# Fitting a helical minibinder to an HD domain protein

The site on this HD domain-containing protein from Candidatus Woesebacteria is mostly helical and rich in aromatic and aliphatic side chains, with polar groups scattered among them. The chemical problem is to cover that uneven surface with a 65-residue minibinder without stranding polar atoms away from water. Structures and outcomes here are all computational: prediction, not an assay, decides each verdict.

Target: MKTQTLQKIKGYAYDKFSCYKGCQHGLDHALRVVNNAKRMVKILKVEKRIDVNLLYASCWLHDIAVIDKNNNVISSLYFHFFESSINKKHIRRVLERFPLSKSEFHTIANAIINHPHSIPYRSLNRNGDIYLKILQDADSFDYISDERLKSFNHKRKYLAPVSNLYVHLVKKNLKYFLNYPELAKYIDRF

Starting binder: MKKKKKKKDDDDEDEEDAREVKEILKALKEMYKAIQKNPGDDKITLFLIRILLYVLHFILMIFAR

Backbone model:
Amino acid sequence: MKTQTLQKIKGYAYDKFSCYKGCQHGLDHALRVVNNAKRMVKILKVEKRIDVNLLYASCWLHDIAVIDKNNNVISSLYFHFFESSINKKHIRRVLERFPLSKSEFHTIANAIINHPHSIPYRSLNRNGDIYLKILQDADSFDYISDERLKSFNHKRKYLAPVSNLYVHLVKKNLKYFLNYPELAKYIDRF
Amino acid sequence: MKKKKKKKDDDDEDEEDAREVKEILKALKEMYKAIQKNPGDDKITLFLIRILLYVLHFILMIFAR
Repeated sequence: MKTQTLQKIKGYAYDKFSCYKGCQHGLDHALRVVNNAKRMVKILKVEKRIDVNLLYASCWLHDIAVIDKNNNVISSLYFHFFESSINKKHIRRVLERFPLSKSEFHTIANAIINHPHSIPYRSLNRNGDIYLKILQDADSFDYISDERLKSFNHKRKYLAPVSNLYVHLVKKNLKYFLNYPELAKYIDRF
Repeated sequence: MKKKKKKKDDDDEDEEDAREVKEILKALKEMYKAIQKNPGDDKITLFLIRILLYVLHFILMIFAR
């Protein structure tokens, strides 16, 4: 992927998350997932084997089709359970905006459609494409982000025992939620 | 906007939410303790941990509005 195309994708993601009040958490999440993916590429020593720009583009775009403008209980459940189906319907329309090869288009679409939610219950993709595997693991690592946990506990103090137990259990069992279980040894680097 | 200044009604709702969360969390901690007593069956342990995470996840989705 051309660096210019990645910059267009990054700019589009910034604009989309900035246009809606309450979407700052979506931008912060996207930023952390991109940074998680960059670290994973280094830890896994795959930088020469993959198109890193294609991976980072997938990270920037993975939540674009599922921005929840209504942000109520019903819409949150809908987007949580149907994220893969929503992406399957809509992510191609997002990707058509960019000068992507057929191969680049299919790689990003496949990664985004199939990446949701190894935590707590979705299937892993251990035999899948490397872009999908890293995207899913990078997204999963945000569930143990100290930054995210601190922000959440500050805003919802009565829920802190719940979120703390959730993060504790994810950290303790992290290898079972990853396409690359060896990444669980490197929690402190994320 | 001025109706949101009825903090007593909001405080009562948050206090009720906090009590409900506390009671649910007590039950979930007992479930976790029970899971820890059976460390030799990784498949059953992982399945129970997934259920526990599922319930915790939905508590956070519902009450974090």

The binder presents two helices to the site. Residues numbered up to 65 below are the binder's, and higher numbers are the target's. Each design is made from the working design, the best so far, and replaces it only by improving on it.

## I49->E, L52->R, L53->F and A64->V

All four positions lie on helix 2. I49 grazes L169 and N173, L52 rests on L169, L53 nestles among Y166, L169, V170 and F177, and A64 meets F152. Computationally, this binder compares very unfavorably with the starting one. No reliable bound structure emerges. Placing charges beside the nonpolar L169 may be costly, but the edits cannot be separated.

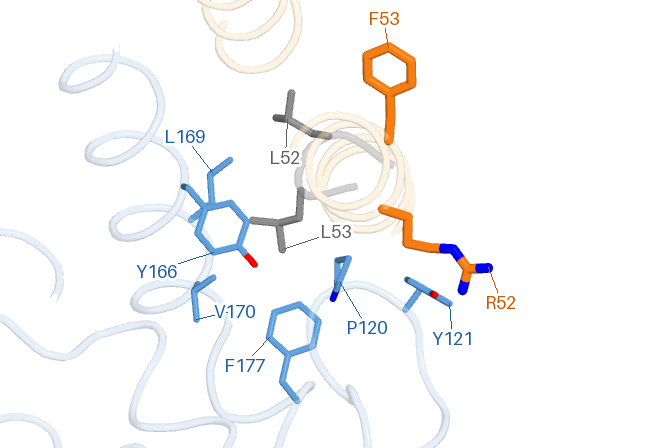
L53->F and L52->R overlaid on the earlier pose near target Y166, L169, V170 and F177, with old side chains gray, new ones orange and target residues blue. The close-ups each come from a single predicted structure, whose polar contacts are dashed; the text follows the consensus of the predictions, so the two can differ.

## M61->I

M61, late in helix 2, reaches S76, L77 and H80. Isoleucine here is expected to lower affinity. It keeps only L77, probably because a shorter, beta-branched side chain cannot follow methionine's flexible path across the target helix.

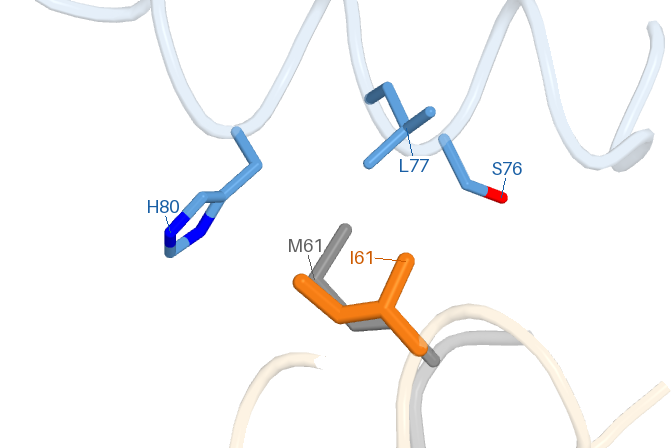
M61->I with target S76, L77 and H80.

## A18->E, Y54->L, F58->Y and I59->R

A18 on helix 1 touches Y158. On helix 2, Y54 contacts F81, P120 and Y121, F58 contacts L77 and F81, and I59 meets V162. Together these edits sharply lower predicted affinity. The model cannot place the binder with confidence. New charges at nonpolar contacts and the loss of the ring at 54 are both plausible causes.

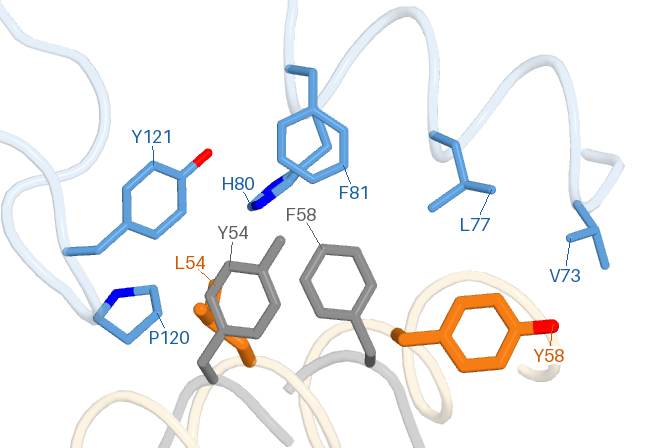
F58->Y and Y54->L overlaid on the earlier pose near target L77, F81, P120 and Y121.

## L46->F

L46, early in helix 2, leans against Y176. With phenylalanine, computed binding is essentially flat, so leucine stays. The ring adds R122, and binder H57 gains a hydrogen bond to H80, while binder Y32 loses its packing against H168. The gains and the loss may simply cancel.

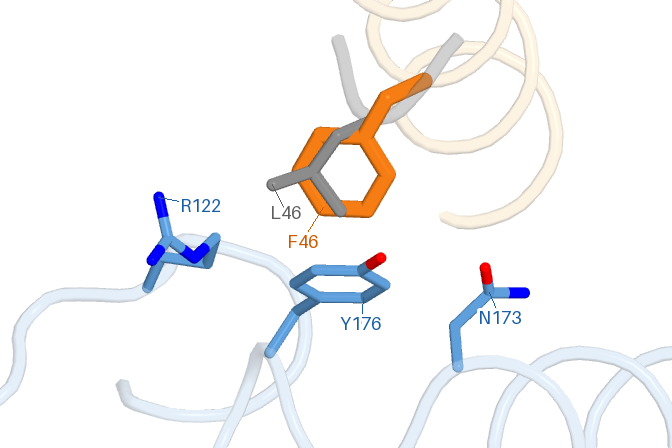
L46->F with target R122, N173 and Y176.

## L53->H

This edit takes L53 on its own, in its pocket of Y166, L169, V170 and F177. With histidine there, binding is expected to fall steeply. The complex has no well-defined arrangement, and I suspect the pocket offers the imidazole nitrogens too little in exchange for the water they give up.

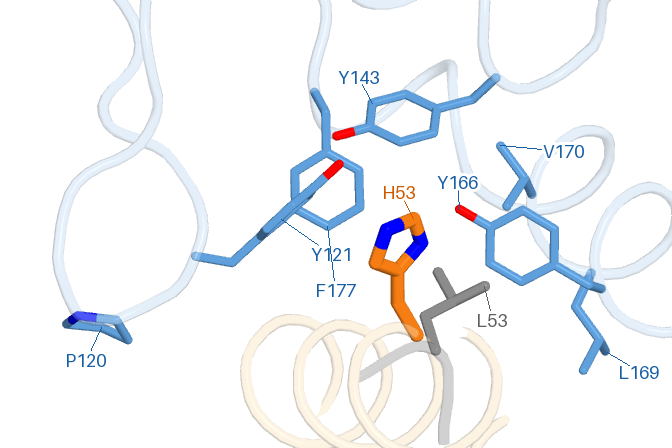
L53->H with target Y166, L169, V170 and F177.

## A18->S, Q36->H, Y54->F and A64->V

A18 sits against Y158, Q36 on helix 1 brushes K172, Y54 spans F81, P120 and Y121, and A64 touches F152. Modeled together, the edits appear to impair binding. S18 only skims Y158, H36 finds no steady partner, and F54 loses F81, although V64 adds K155 and R156.

The binder's backbone hydrogen bonds also shift: F63 trades Y158 for R156, and R65 loses its bond to R156. The tip may be sitting less comfortably, though no single edit can be blamed.

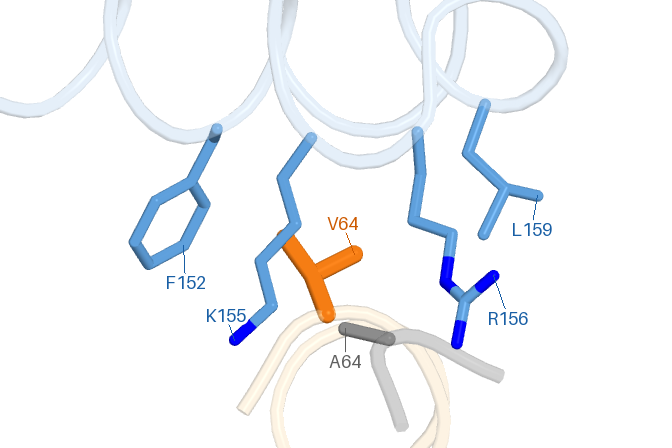
A64->V with target F152, K155 and R156.

## L25->Y, L46->F, L56->A and R65->H

L25 on helix 1 covers P161 and V162, L46 touches Y176, and L56 on helix 2 meets L165 and Y166. The terminal R65 contacts N72 and V73 and hydrogen-bonds to S76 and, through backbone, to R156. Computationally, this binder compares favorably, and it becomes the working design with all four edits.

Y25 extends to L165, which A56 gives up while keeping Y166. F46 spreads over R122, N173, Y176 and F177. H65 lies against N71, N72 and V73 without arginine's hydrogen bonds. Tyrosine may be filling space that the smaller alanine frees. Still, credit belongs to the set, particularly as L46->F alone was neutral.

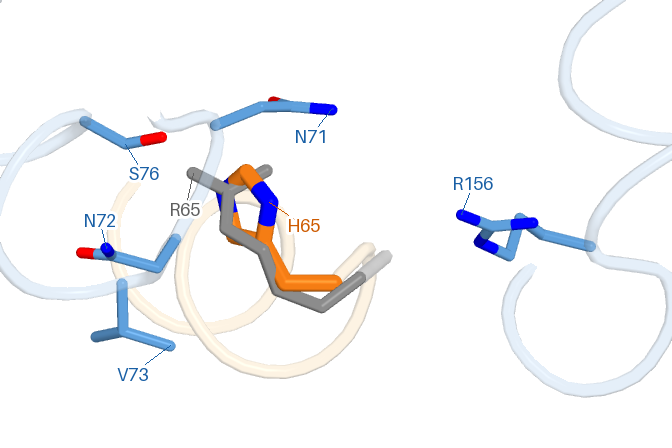
R65->H with target N71, N72, V73, S76 and R156.

## L53->H in the new background

In the working design, L53 contacts Y166, L169 and F177. Histidine is expected to lower affinity severely. Once again there is no dependable pose, which suggests that the surrounding edits have not made this pocket any friendlier to a polar ring.

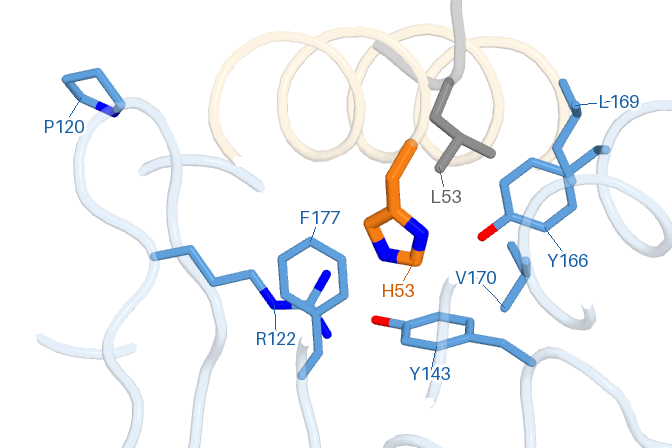
L53->H with target Y166, L169, V170 and F177.

## Y54->H

Y54 lies against P120 and Y121 in a target loop. Histidine greatly reduces predicted affinity, and the binder's placement becomes uncertain. Proline and tyrosine both pair well with a broad aromatic face, so the smaller, more polar imidazole is probably a poor substitute.

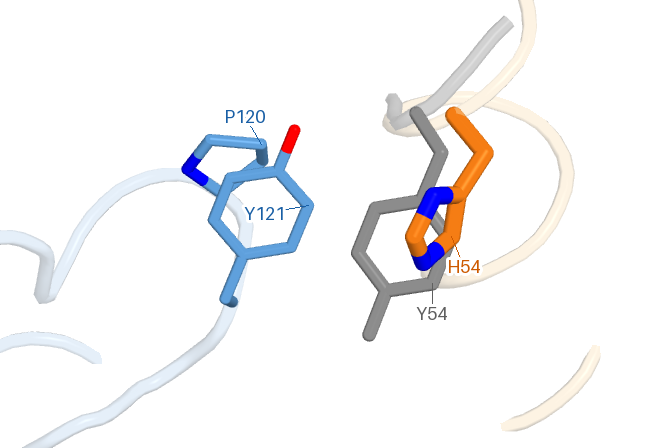
Y54->H overlaid on the earlier pose near target P120 and Y121.

## L52->V, F58->V, I59->F and L60->G

Along helix 2, L52 touches L169, F58 touches L77, and I59 grazes V162, while L60 sits among F152, L159, V162, S163 and Y166. The computed outcome is strongly negative for binding. No convincing complex forms. Glycine would both empty the pocket at 60 and loosen the helix, but the other edits may contribute too.

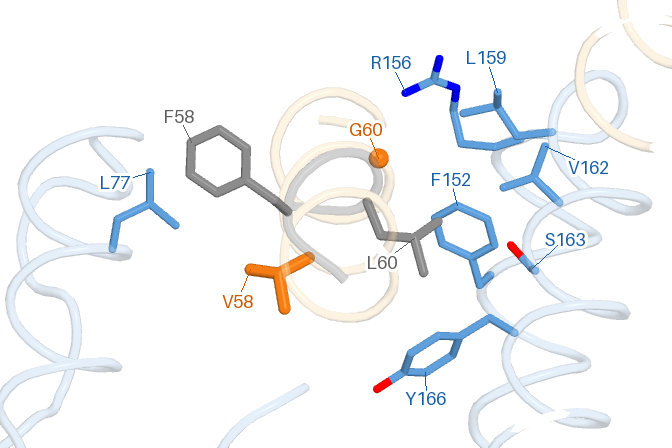
L60->G and F58->V with target L77, F152, V162, S163 and Y166.

## L52->I

L52 has L169 as its partner on the target. With isoleucine, binding is expected to increase, and the edit joins the working design. I52 still contacts L169, and binder I49 now settles against it too, while binder L28 loses V162 and Y32 loses L165. The changed branching may improve the fit around L169, though the contacts alone do not clearly explain the gain.

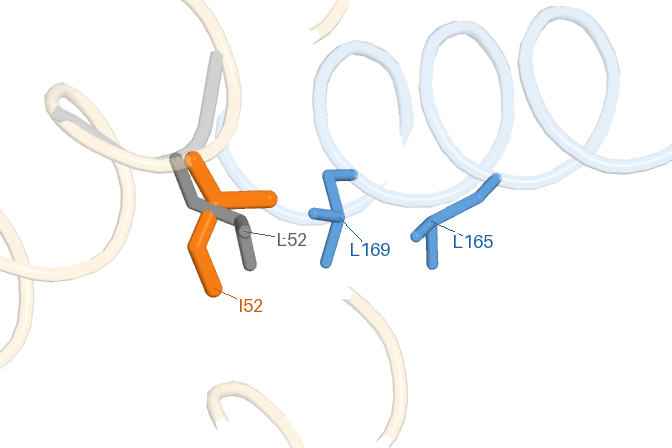
L52->I with target L165 and L169.

## V21->L, R50->M, L60->A and M61->E

V21 on helix 1 contacts Y158 and L159. On helix 2, R50 lies along F177, L60 meets F152, V162, S163 and Y166, and M61 reaches L77 and H80. In the model, this combination badly impairs binding, leaving no trustworthy pose. Shrinking L60 and putting a carboxylate beside L77 are likely liabilities, but neither is tested alone.

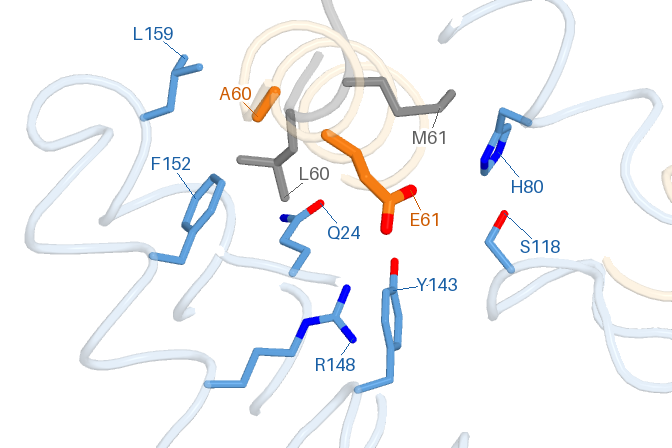
L60->A and M61->E with target H80, Y143, F152 and L159.

## L28->I, F46->M, L53->Y and A64->R

L28 on helix 1 just reaches L165. F46 covers R122, N173, Y176 and F177, L53 fills its usual pocket, and A64 touches F152 with a backbone hydrogen bond to R156. Computationally, this binder fares far worse than the working design. Its position on the target is unresolved. Tyrosine may be too bulky and polar for 53, and arginine may be repelled by R156, though these remain guesses among simultaneous changes.

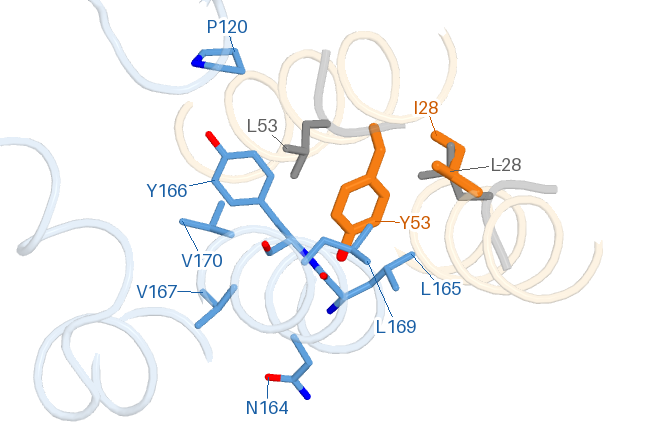
L53->Y and L28->I overlaid on the earlier pose near target L165, Y166, L169 and V170.

## V21->A

V21 bridges Y158 and L159 from helix 1. Alanine is expected to lower affinity. A21 keeps Y158 but loses L159, and binder A18 slips off Y158. Binder L60 picks up L159, apparently without making up for valine's missing methyl groups.

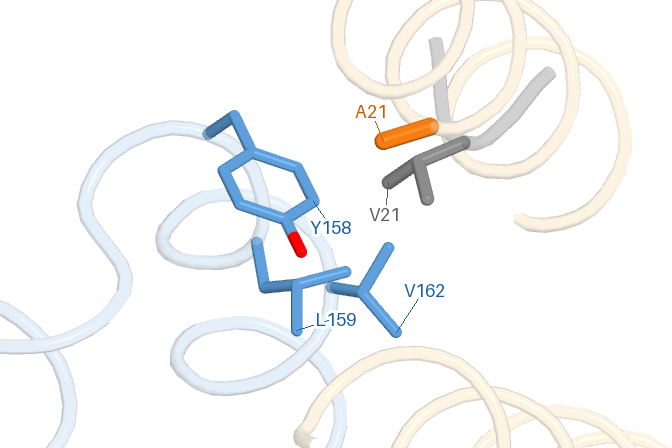
V21->A with target Y158, L159 and V162.

## A18->V, Y25->P, F46->M and R50->K

A18 touches Y158, Y25 covers P161, V162 and L165, F46 spans R122, N173, Y176 and F177, and R50 flanks F177. These edits cut predicted affinity drastically, and no credible docking remains. Proline within helix 1 is a natural suspect, since it removes a backbone hydrogen bond along with the aromatic ring, but its effect is not isolated.

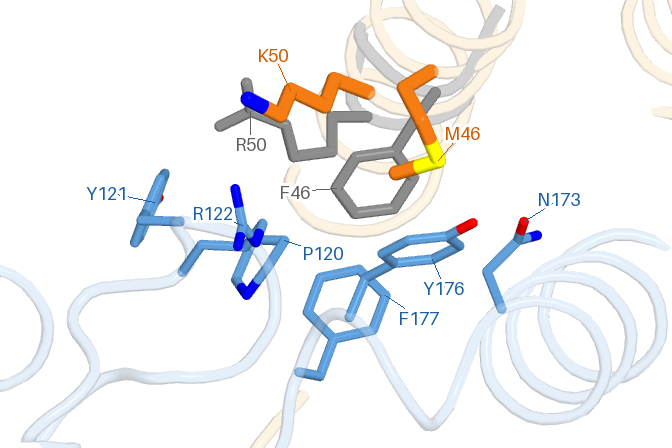
F46->M and R50->K with target R122, N173, Y176 and F177.

## L53->D

L53 is again enclosed by Y166, L169, V170 and F177. With aspartate, the computed outcome is heavily negative for binding. The model finds no settled complex. Burying a carboxylate is probably too expensive here, in keeping with the histidine results.

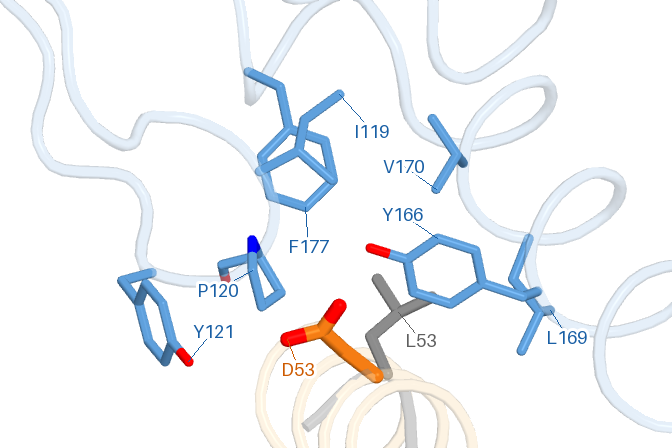
L53->D overlaid on the earlier pose near target Y166, L169, V170 and F177.

## Y25->F

Y25 lies across P161, V162 and L165, and this edit removes only its hydroxyl. Binding is expected to decrease sharply, so tyrosine stays. F25 retains the same partners. Elsewhere, binder V21 loses Y158, I49 loses L169, and F63 loses its backbone hydrogen bond to Y158, while E15 gains Y158 and H65 adds a hydrogen bond to the N72 backbone. A shift in seating is possible, but Y25 shows no hydrogen bond to the target, and the contacts do not explain so large a drop.

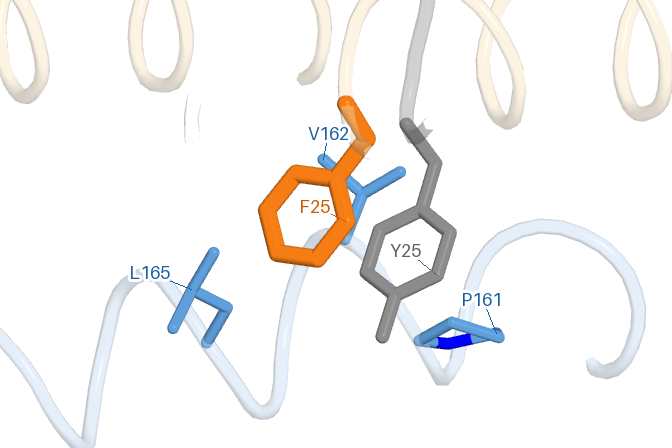
Y25->F with target P161, V162 and L165.

## What this target wants

The best design carries L25->Y, L46->F, L52->I, L56->A and R65->H. It has a confidently modeled interface and is predicted to bind far better than the start.

Final binder: MKKKKKKKDDDDEDEEDAREVKEIYKALKEMYKAIQKNPGDDKITFFLIRIILYVAHFILMIFAH

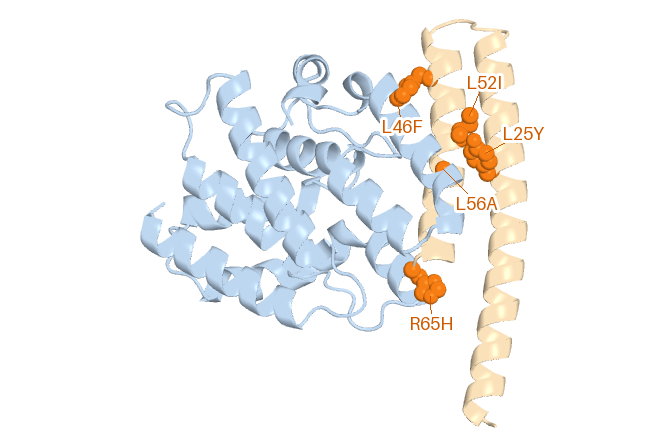
The final complex, with the target pale blue, the binder pale orange and side chains that differ from the start as orange spheres.

The predictions favor a largely nonpolar helix 2, with leucine at 53 in the pocket of Y166, L169, V170 and F177. Around it they favor isoleucine at 52 against L169, tyrosine at 54 against P120 and Y121, and methionine's reach at 61 toward L77 and H80. L60 also appears central, although it changes only alongside other edits. Binder H57 hydrogen-bonds to Y166 and is never varied.

On helix 1, the predictions prefer valine to alanine at 21, against Y158 and L159, and strongly prefer tyrosine to phenylalanine at 25, over P161, V162 and L165. F46, A56 and H65 are supported only as a set with Y25.

The clearest things to avoid are polar or charged side chains at 53 and histidine at 54. Combinations that shrink L60, add charge at nonpolar contacts or put proline or glycine inside a helix are also disfavored in the models, with less certainty about which edit is responsible.